Biochemist: The target is a cytidylyltransferase domain-containing protein from Crocosphaera watsonii.

Target sequence: MLLLIKKGLAMTTIAIIPARGGSKGVPRKNIRLLAGKPLIAHSIEDAQESTSVDQVYVSTDDTEIASISAEYGAKIIQRPADLANP

Starting minibinder: MKFVKEGNKYILDIEDTRFELFPLSESGDEVLYKLHIKKKGEEEYTLFVKYNKKSGIILVIIPEKVDPDAVIKEFLFYPPLMEEIAVLAQ

Backbone model:
Amino acid sequence: MLLLIKKGLAMTTIAIIPARGGSKGVPRKNIRLLAGKPLIAHSIEDAQESTSVDQVYVSTDDTEIASISAEYGAKIIQRPADLANP
Amino acid sequence: MKFVKEGNKYILDIEDTRFELFPLSESGDEVLYKLHIKKKGEEEYTLFVKYNKKSGIILVIIPEKVDPDAVIKEFLFYPPLMEEIAVLAQ
Repeated sequence: MLLLIKKGLAMTTIAIIPARGGSKGVPRKNIRLLAGKPLIAHSIEDAQESTSVDQVYVSTDDTEIASISAEYGAKIIQRPADLANP
Repeated sequence: MKFVKEGNKYILDIEDTRFELFPLSESGDEVLYKLHIKKKGEEEYTLFVKYNKKSGIILVIIPEKVDPDAVIKEFLFYPPLMEEIAVLAQ
């Protein structure tokens, strides 16, 4: 259904990538480097390369994650640093 | 504030806006929903949401007749909406 609609109609698809600074189990997971890039950067680039995604947002409570995400071209949804803040 | 199940849909009310979430399909790690948004005094509209349970990524799919800025406003200024979708899909 959605793929057929997208073929015949103009639609806007927004990807929202959640990225908390205080990830359980893996400290600072989203800014750890993989192949020389932060993990969050790989997620952003994968979404940007998708032909079905028009805009990429990162939702985060962490200013460093927001800064890195913006450097890689994502728009930022700044969340309050409450329950997710270590 | 949580989605409340009512028949085949889930209802979340925030201020003057009702969000109705209809599960459409679930395959592997992905859940597809239809989302009705009913703001008092305004024409209701429909969009689609695809949630990935493994990555947590939400795709918001907005038909042409729906103003994307209005949709972004609802998602950006009401973080409980995104969070409650994630909770529901688990």

Structural biologist: Every structure and outcome here is computed, not measured in an assay.

Biochemist: Should I expect mutating the binder's valine 60 to leucine and isoleucine 61 to methionine to change binding?

Structural biologist: Yes, for the better, by prediction, so this becomes the reference. Strand position 60 keeps its backbone hydrogen bond to target Ile14, and the longer leucine reaches target Ile16. Met61 only grazes the target, where isoleucine lay against its Leu2 and Met11. Binder Met82 also picks up target Pro18. Added hydrophobic contact may explain the gain, though neither mutation is isolated.

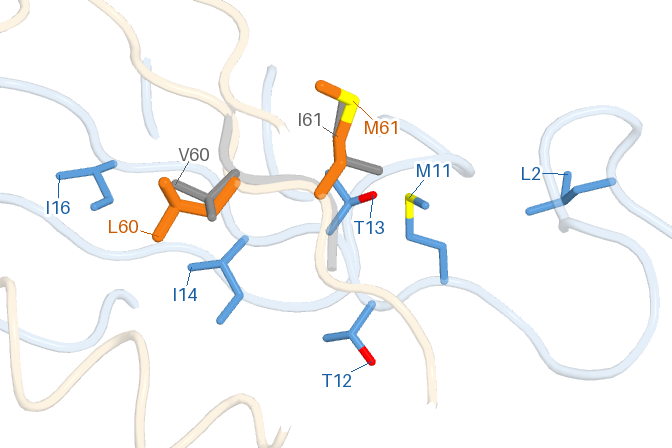
Valine 60 to leucine and isoleucine 61 to methionine near target Met11, Ile14 and Ile16, with old side chains gray, new ones orange and target residues blue. Only one of the repeated predictions is pictured each time, with dashes for its possible hydrogen bonds; the text goes by what most predictions agree on, which may be fewer bonds.

Biochemist: Isoleucine 58 to threonine, leucine 59 to lysine, glutamate 64 to threonine and glutamate 83 to aspartate: keep or toss?

Structural biologist: Either; predicted binding is about the same, so the reference stands. Thr58 retains the backbone bond to target Ile16, and Asp83 the salt bridge to target Arg79. Lys59 loses target Thr13, while Thr64 gains target Ala10 and Met11, perhaps offsetting this and other lost contacts.

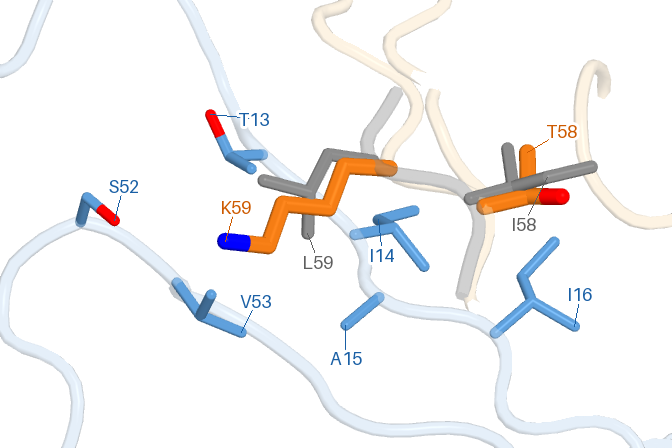
Leucine 59 to lysine and isoleucine 58 to threonine near target Thr13, Ala15 and Ile16.

Biochemist: Weaker or stronger with leucine 76 to isoleucine and leucine 81 to isoleucine?

Structural biologist: Neither, in the prediction, so they are left behind. Both isomers at helix position 76 rest on target Ile77, and neither at 81 makes lasting contact.

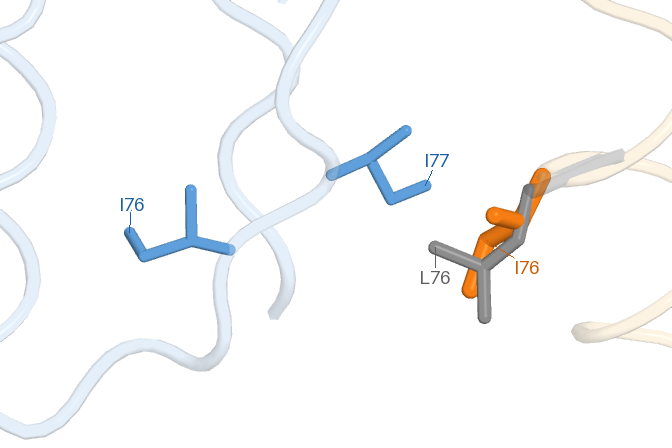
Leucine 76 to isoleucine beside target Ile76 and Ile77.

Biochemist: Do leucine 60 to asparagine and isoleucine 62 to threonine hurt or help?

Structural biologist: They hurt predicted binding badly, and no reliable bound arrangement emerges. The original residues bond to the target's strand backbone and cover its Thr12, Ile14 and Ile16. Polar replacements probably suit that largely greasy surface poorly.

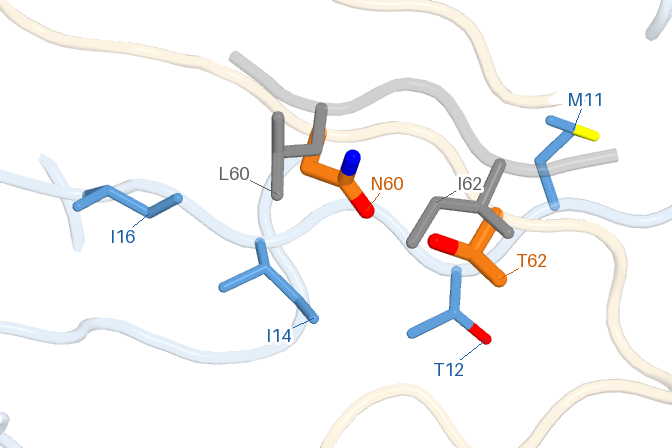
Leucine 60 to asparagine and isoleucine 62 to threonine near target Thr12, Ile14 and Ile16.

Biochemist: Would serine 55 to histidine and glutamate 64 to leucine strengthen the grip?

Structural biologist: No, the modelled grip weakens. In the binder's loops, His55 loses serine's faint touch on target Pro18, while Leu64 gains a backbone bond and contact with target Ala10. These contacts don't explain the decline.

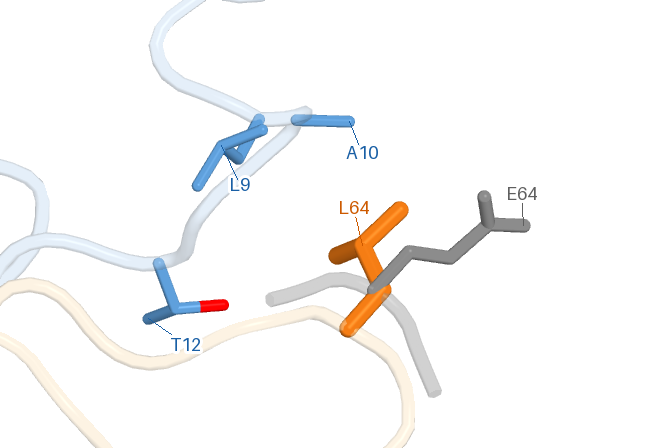
Glutamate 64 to leucine near target Leu9, Ala10 and Thr12.

Biochemist: Relative to the reference, would phenylalanine 48 to tyrosine, leucine 59 to valine, leucine 60 to glycine and leucine 76 to valine raise or lower binding?

Structural biologist: Lower it sharply, the predictions say. Gly60 keeps its backbone bond but has no side chain to cover target Ile16, and Val59 loses target Thr13. Tyr48 moves from target Met11 to Met1 and Leu4, and Val76 adds target Ser59 and Arg79. Stripping the binder's strand plausibly outweighs those additions.

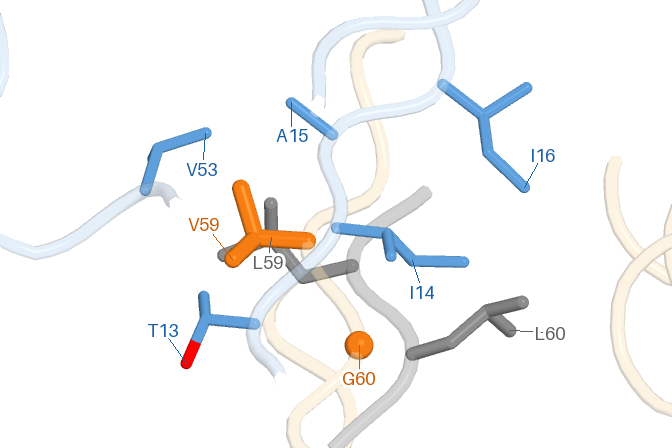
Leucine 59 to valine and leucine 60 to glycine near target Thr13, Ala15 and Ile16.

Biochemist: Should I expect isoleucine 72 to methionine, leucine 76 to isoleucine, methionine 82 to leucine and alanine 86 to isoleucine to change binding?

Structural biologist: Yes, predicted binding improves, and all four enter the reference. On the binder's helices, Met72 keeps target Ile14 and Tyr57, and Ile76 keeps target Ile77. Leu82 holds target Ile16 but releases Pro18 and Ser59. Ile86 reaches target Pro18, which alanine did not, and binder Ile58 joins it. A better hydrophobic fit there could explain the gain, but no single mutation can claim it.

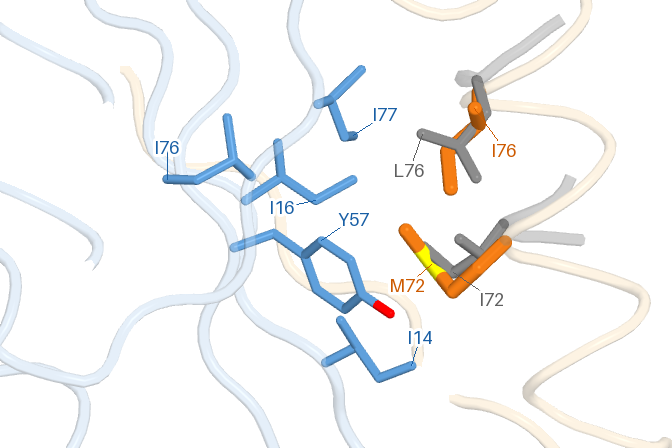
Isoleucine 72 to methionine and leucine 76 to isoleucine near target Ile14, Tyr57 and Ile77.

Biochemist: Isoleucine 57 to glutamate, proline 63 to alanine, isoleucine 76 to tyrosine and leucine 82 to isoleucine: keep or toss?

Structural biologist: Toss; predicted binding is far worse, and the binder docks differently. Glu57 trades target Ile17 for a salt bridge with Lys29, Ala63 bonds to target Ile14, Tyr76 moves from target Ile77 to Pro80, and Ile82 loses target Ile16. The new contacts apparently cannot replace the original strand pairing.

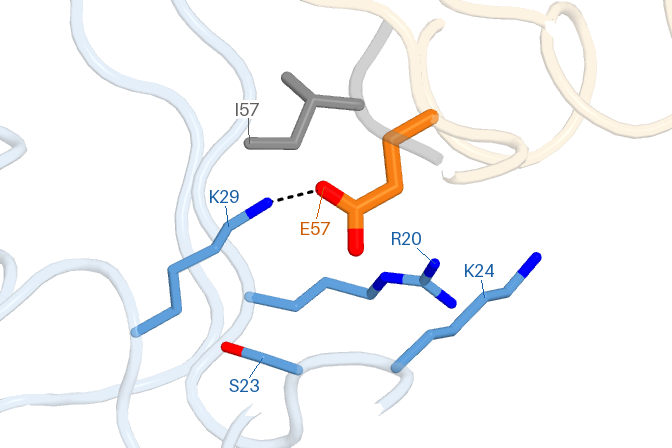
Isoleucine 57 to glutamate near target Arg20 and Lys29, with the old binder laid onto the new pose.

Biochemist: Weaker or stronger with glycine 28 to lysine and tyrosine 51 to phenylalanine?

Structural biologist: Neither, as modelled, and the reference stays. Loop position 28 and strand position 51 make no lasting target contact before or after.

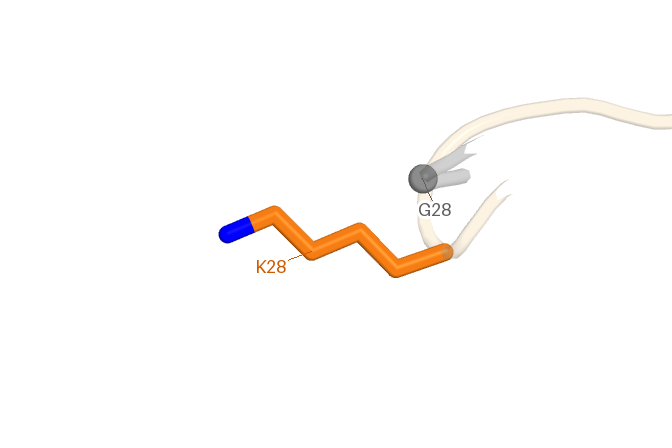
Glycine 28 to lysine, with the old binder laid onto the new pose and no target residue close enough to draw.

Biochemist: Do serine 27 to threonine and lysine 39 to arginine hurt or help?

Structural biologist: Neither, by prediction, so they aren't kept. Both are conservative swaps on binder strands that don't engage the target.

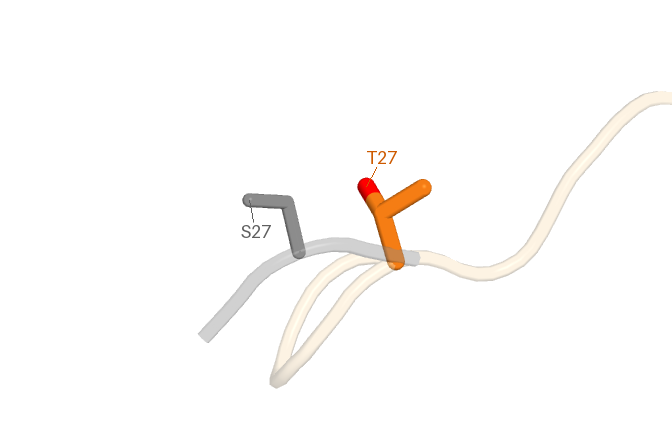
Serine 27 to threonine, with no target residue close enough to draw.

Biochemist: Would phenylalanine 48 to tyrosine, glutamate 64 to methionine, methionine 72 to leucine and isoleucine 86 to tryptophan strengthen the grip?

Structural biologist: No, it is predicted to weaken. Tyr48 loses target Leu4, and Met64 loses the backbone bond to target Ala10 that glutamate makes in this reference. Leu72 keeps methionine's partners. Trp86 adds target Ile16, but binder Ile58 leaves target Pro18, possibly crowded out by the large ring.

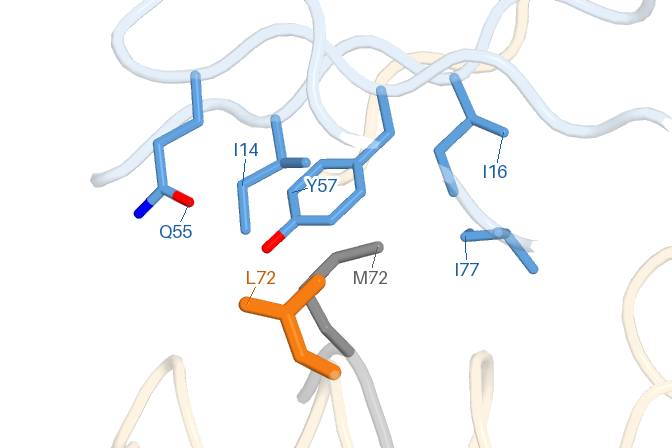
Methionine 72 to leucine near target Ile14 and Tyr57.

Biochemist: Would isoleucine 62 to histidine, glutamate 64 to tryptophan, methionine 72 to phenylalanine and phenylalanine 75 to tyrosine raise or lower binding?

Structural biologist: Lower it greatly, in the prediction, and the binder shifts. His62 keeps its backbone bond to target Thr12 but no longer covers Thr12 or Ile14. Trp64 swaps target Ala10 for Thr12, Phe72 loses target Tyr57, and Tyr75 loses a marginal contact. The new rings may fit poorly together around target Ile14.

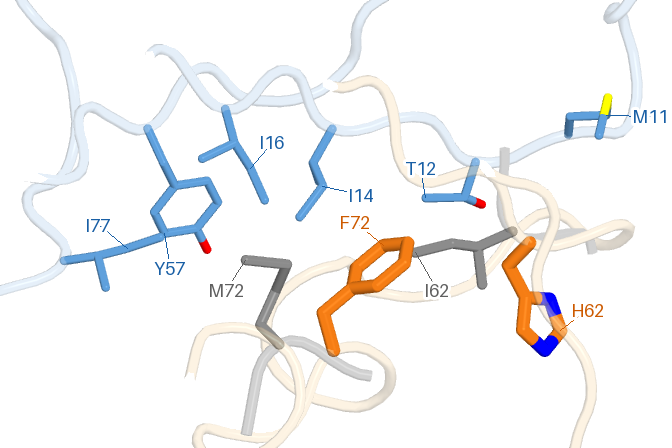
Methionine 72 to phenylalanine and isoleucine 62 to histidine near target Thr12, Ile14 and Tyr57.

Biochemist: Should I expect glycine 56 to glutamine, isoleucine 57 to leucine, glutamate 64 to histidine and methionine 72 to lysine to change binding?

Structural biologist: Yes, for the worse, as computed. Gln56 and His64 preserve their predecessors' contacts, but Leu57 merely brushes target Ile17, and binder Ile58 and Leu82 lose target Pro18 and Ile16. Lys72 adds hydrogen bonds to target Gln55 and Tyr57, though placing a charge against its Ile14 may be costly.

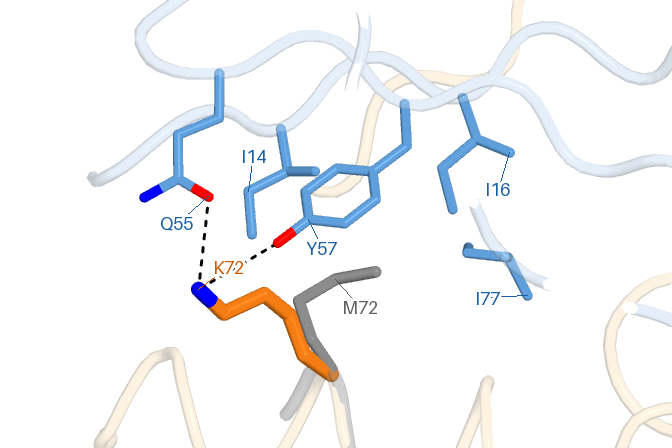
Methionine 72 to lysine near target Ile14, Gln55 and Tyr57.

Biochemist: Glutamate 15 to glycine and glutamate 83 to aspartate: keep or toss?

Structural biologist: Either; predicted binding hardly moves, so the reference stands. Loop position 15 makes no lasting contact. The salt bridge from 83 switches from target Arg20 to Arg79, suggesting either arginine serves.

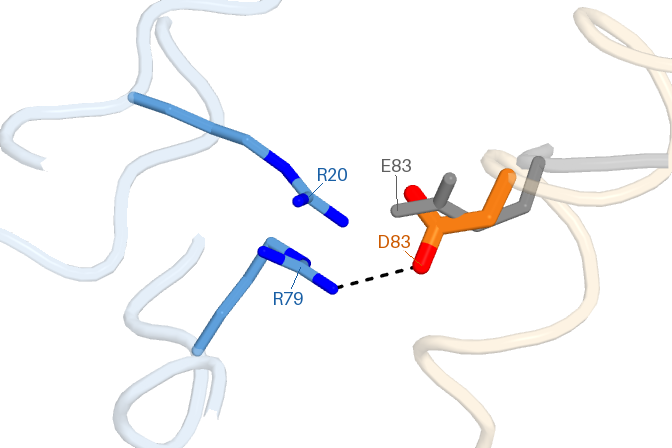
Glutamate 83 to aspartate near target Arg20 and Arg79.

Biochemist: Weaker or stronger with leucine 60 to valine, isoleucine 62 to phenylalanine, proline 68 to valine and methionine 72 to alanine?

Structural biologist: Weaker, by prediction, with a shifted pose. Val60 keeps leucine's partners, Phe62 adds a backbone bond to target Met11, and Val68 moves from target Thr12 to Ile14, Gln55 and Tyr57. Little Ala72 loses target Ile14, while binder Ile57 and Glu64 lose their holds on target Ile17 and Ala10. Redistributing bulk seems to unsettle both ends of the strand.

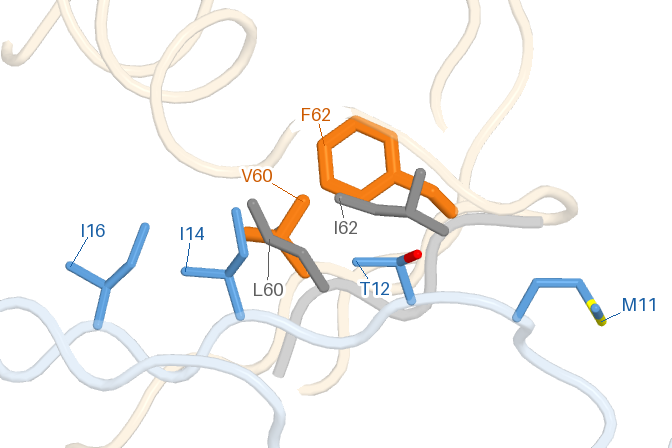
Isoleucine 62 to phenylalanine and leucine 60 to valine near target Met11, Thr12, Ile14 and Ile16.

Biochemist: Do phenylalanine 48 to glutamine, isoleucine 58 to glutamate, leucine 59 to asparagine and glutamate 64 to leucine hurt or help?

Structural biologist: They hurt predicted binding severely. Gln48 loses target Leu4 and Met11, and Glu58 loses target Pro18 while keeping its backbone bond. Asn59 retains leucine's partners, and Leu64 adds target Met11. Lost hydrophobic cover is the likely cause.

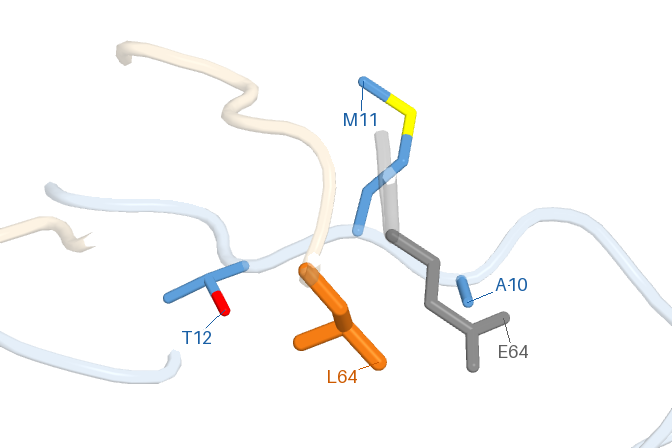
Glutamate 64 to leucine near target Ala10, Met11 and Thr12.

Biochemist: Would proline 63 to glutamate, glutamate 64 to glutamine, phenylalanine 75 to leucine and glutamate 83 to aspartate strengthen the grip?

Structural biologist: No, the computed grip weakens. Glu63 and Gln64 settle against target Met11, Leu75 still skims target Ile16, and Asp83 switches to target Arg79. Binder Ile62 loses its side-chain contact with target Thr12, perhaps because proline helped position the strand's end.

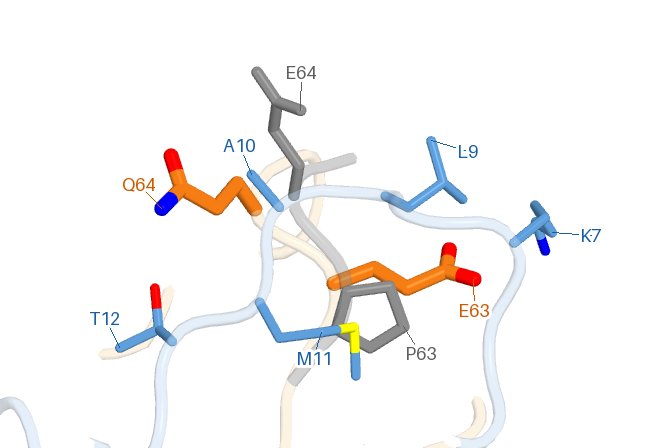
Glutamate 64 to glutamine and proline 63 to glutamate near target Ala10, Met11 and Thr12.

Biochemist: Which design comes out best, and what does this target want?

Structural biologist: The one with Leu60, Met61, Met72, Ile76, Leu82 and Ile86. It is predicted to bind far better than the start, with a confidently modelled interface.

Final sequence: MKFVKEGNKYILDIEDTRFELFPLSESGDEVLYKLHIKKKGEEEYTLFVKYNKKSGIILLMIPEKVDPDAVMKEFIFYPPLLEEIIVLAQ

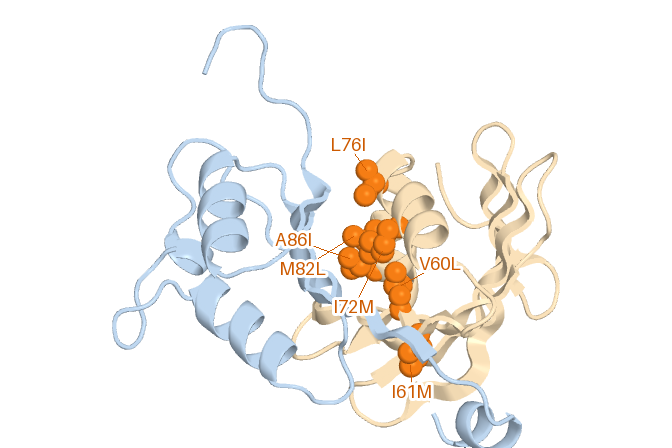
The whole final complex, target pale blue and binder pale orange, with side chains that differ from the start as orange spheres.

Structural biologist: The predictions favor a binder strand pairing through backbone bonds from 58, 60, 62 and loop residue 64 to target Ile16, Ile14, Thr12 and Ala10. They favor aliphatic side chains along it, especially at 60 and 62, with isoleucine at 57 against target Ile17 and phenylalanine at 48 over target Leu4 and Met11. Medium-sized hydrophobic residues at helix positions 72, 76, 82 and 86 cover target Ile14, Tyr57, Ile77, Ile16 and Pro18, and either acid at 83 meets a target arginine.

Although these mutations come in groups, the predictions argue against polar residues or glycine at 60, polar residues or rings at 62, extra helix bulk, and replacing binder Pro63. Positions 58 and 59 tolerate threonine and lysine in one design, but added salt bridges or hydrogen bonds don't appear to repay lost hydrophobic contact.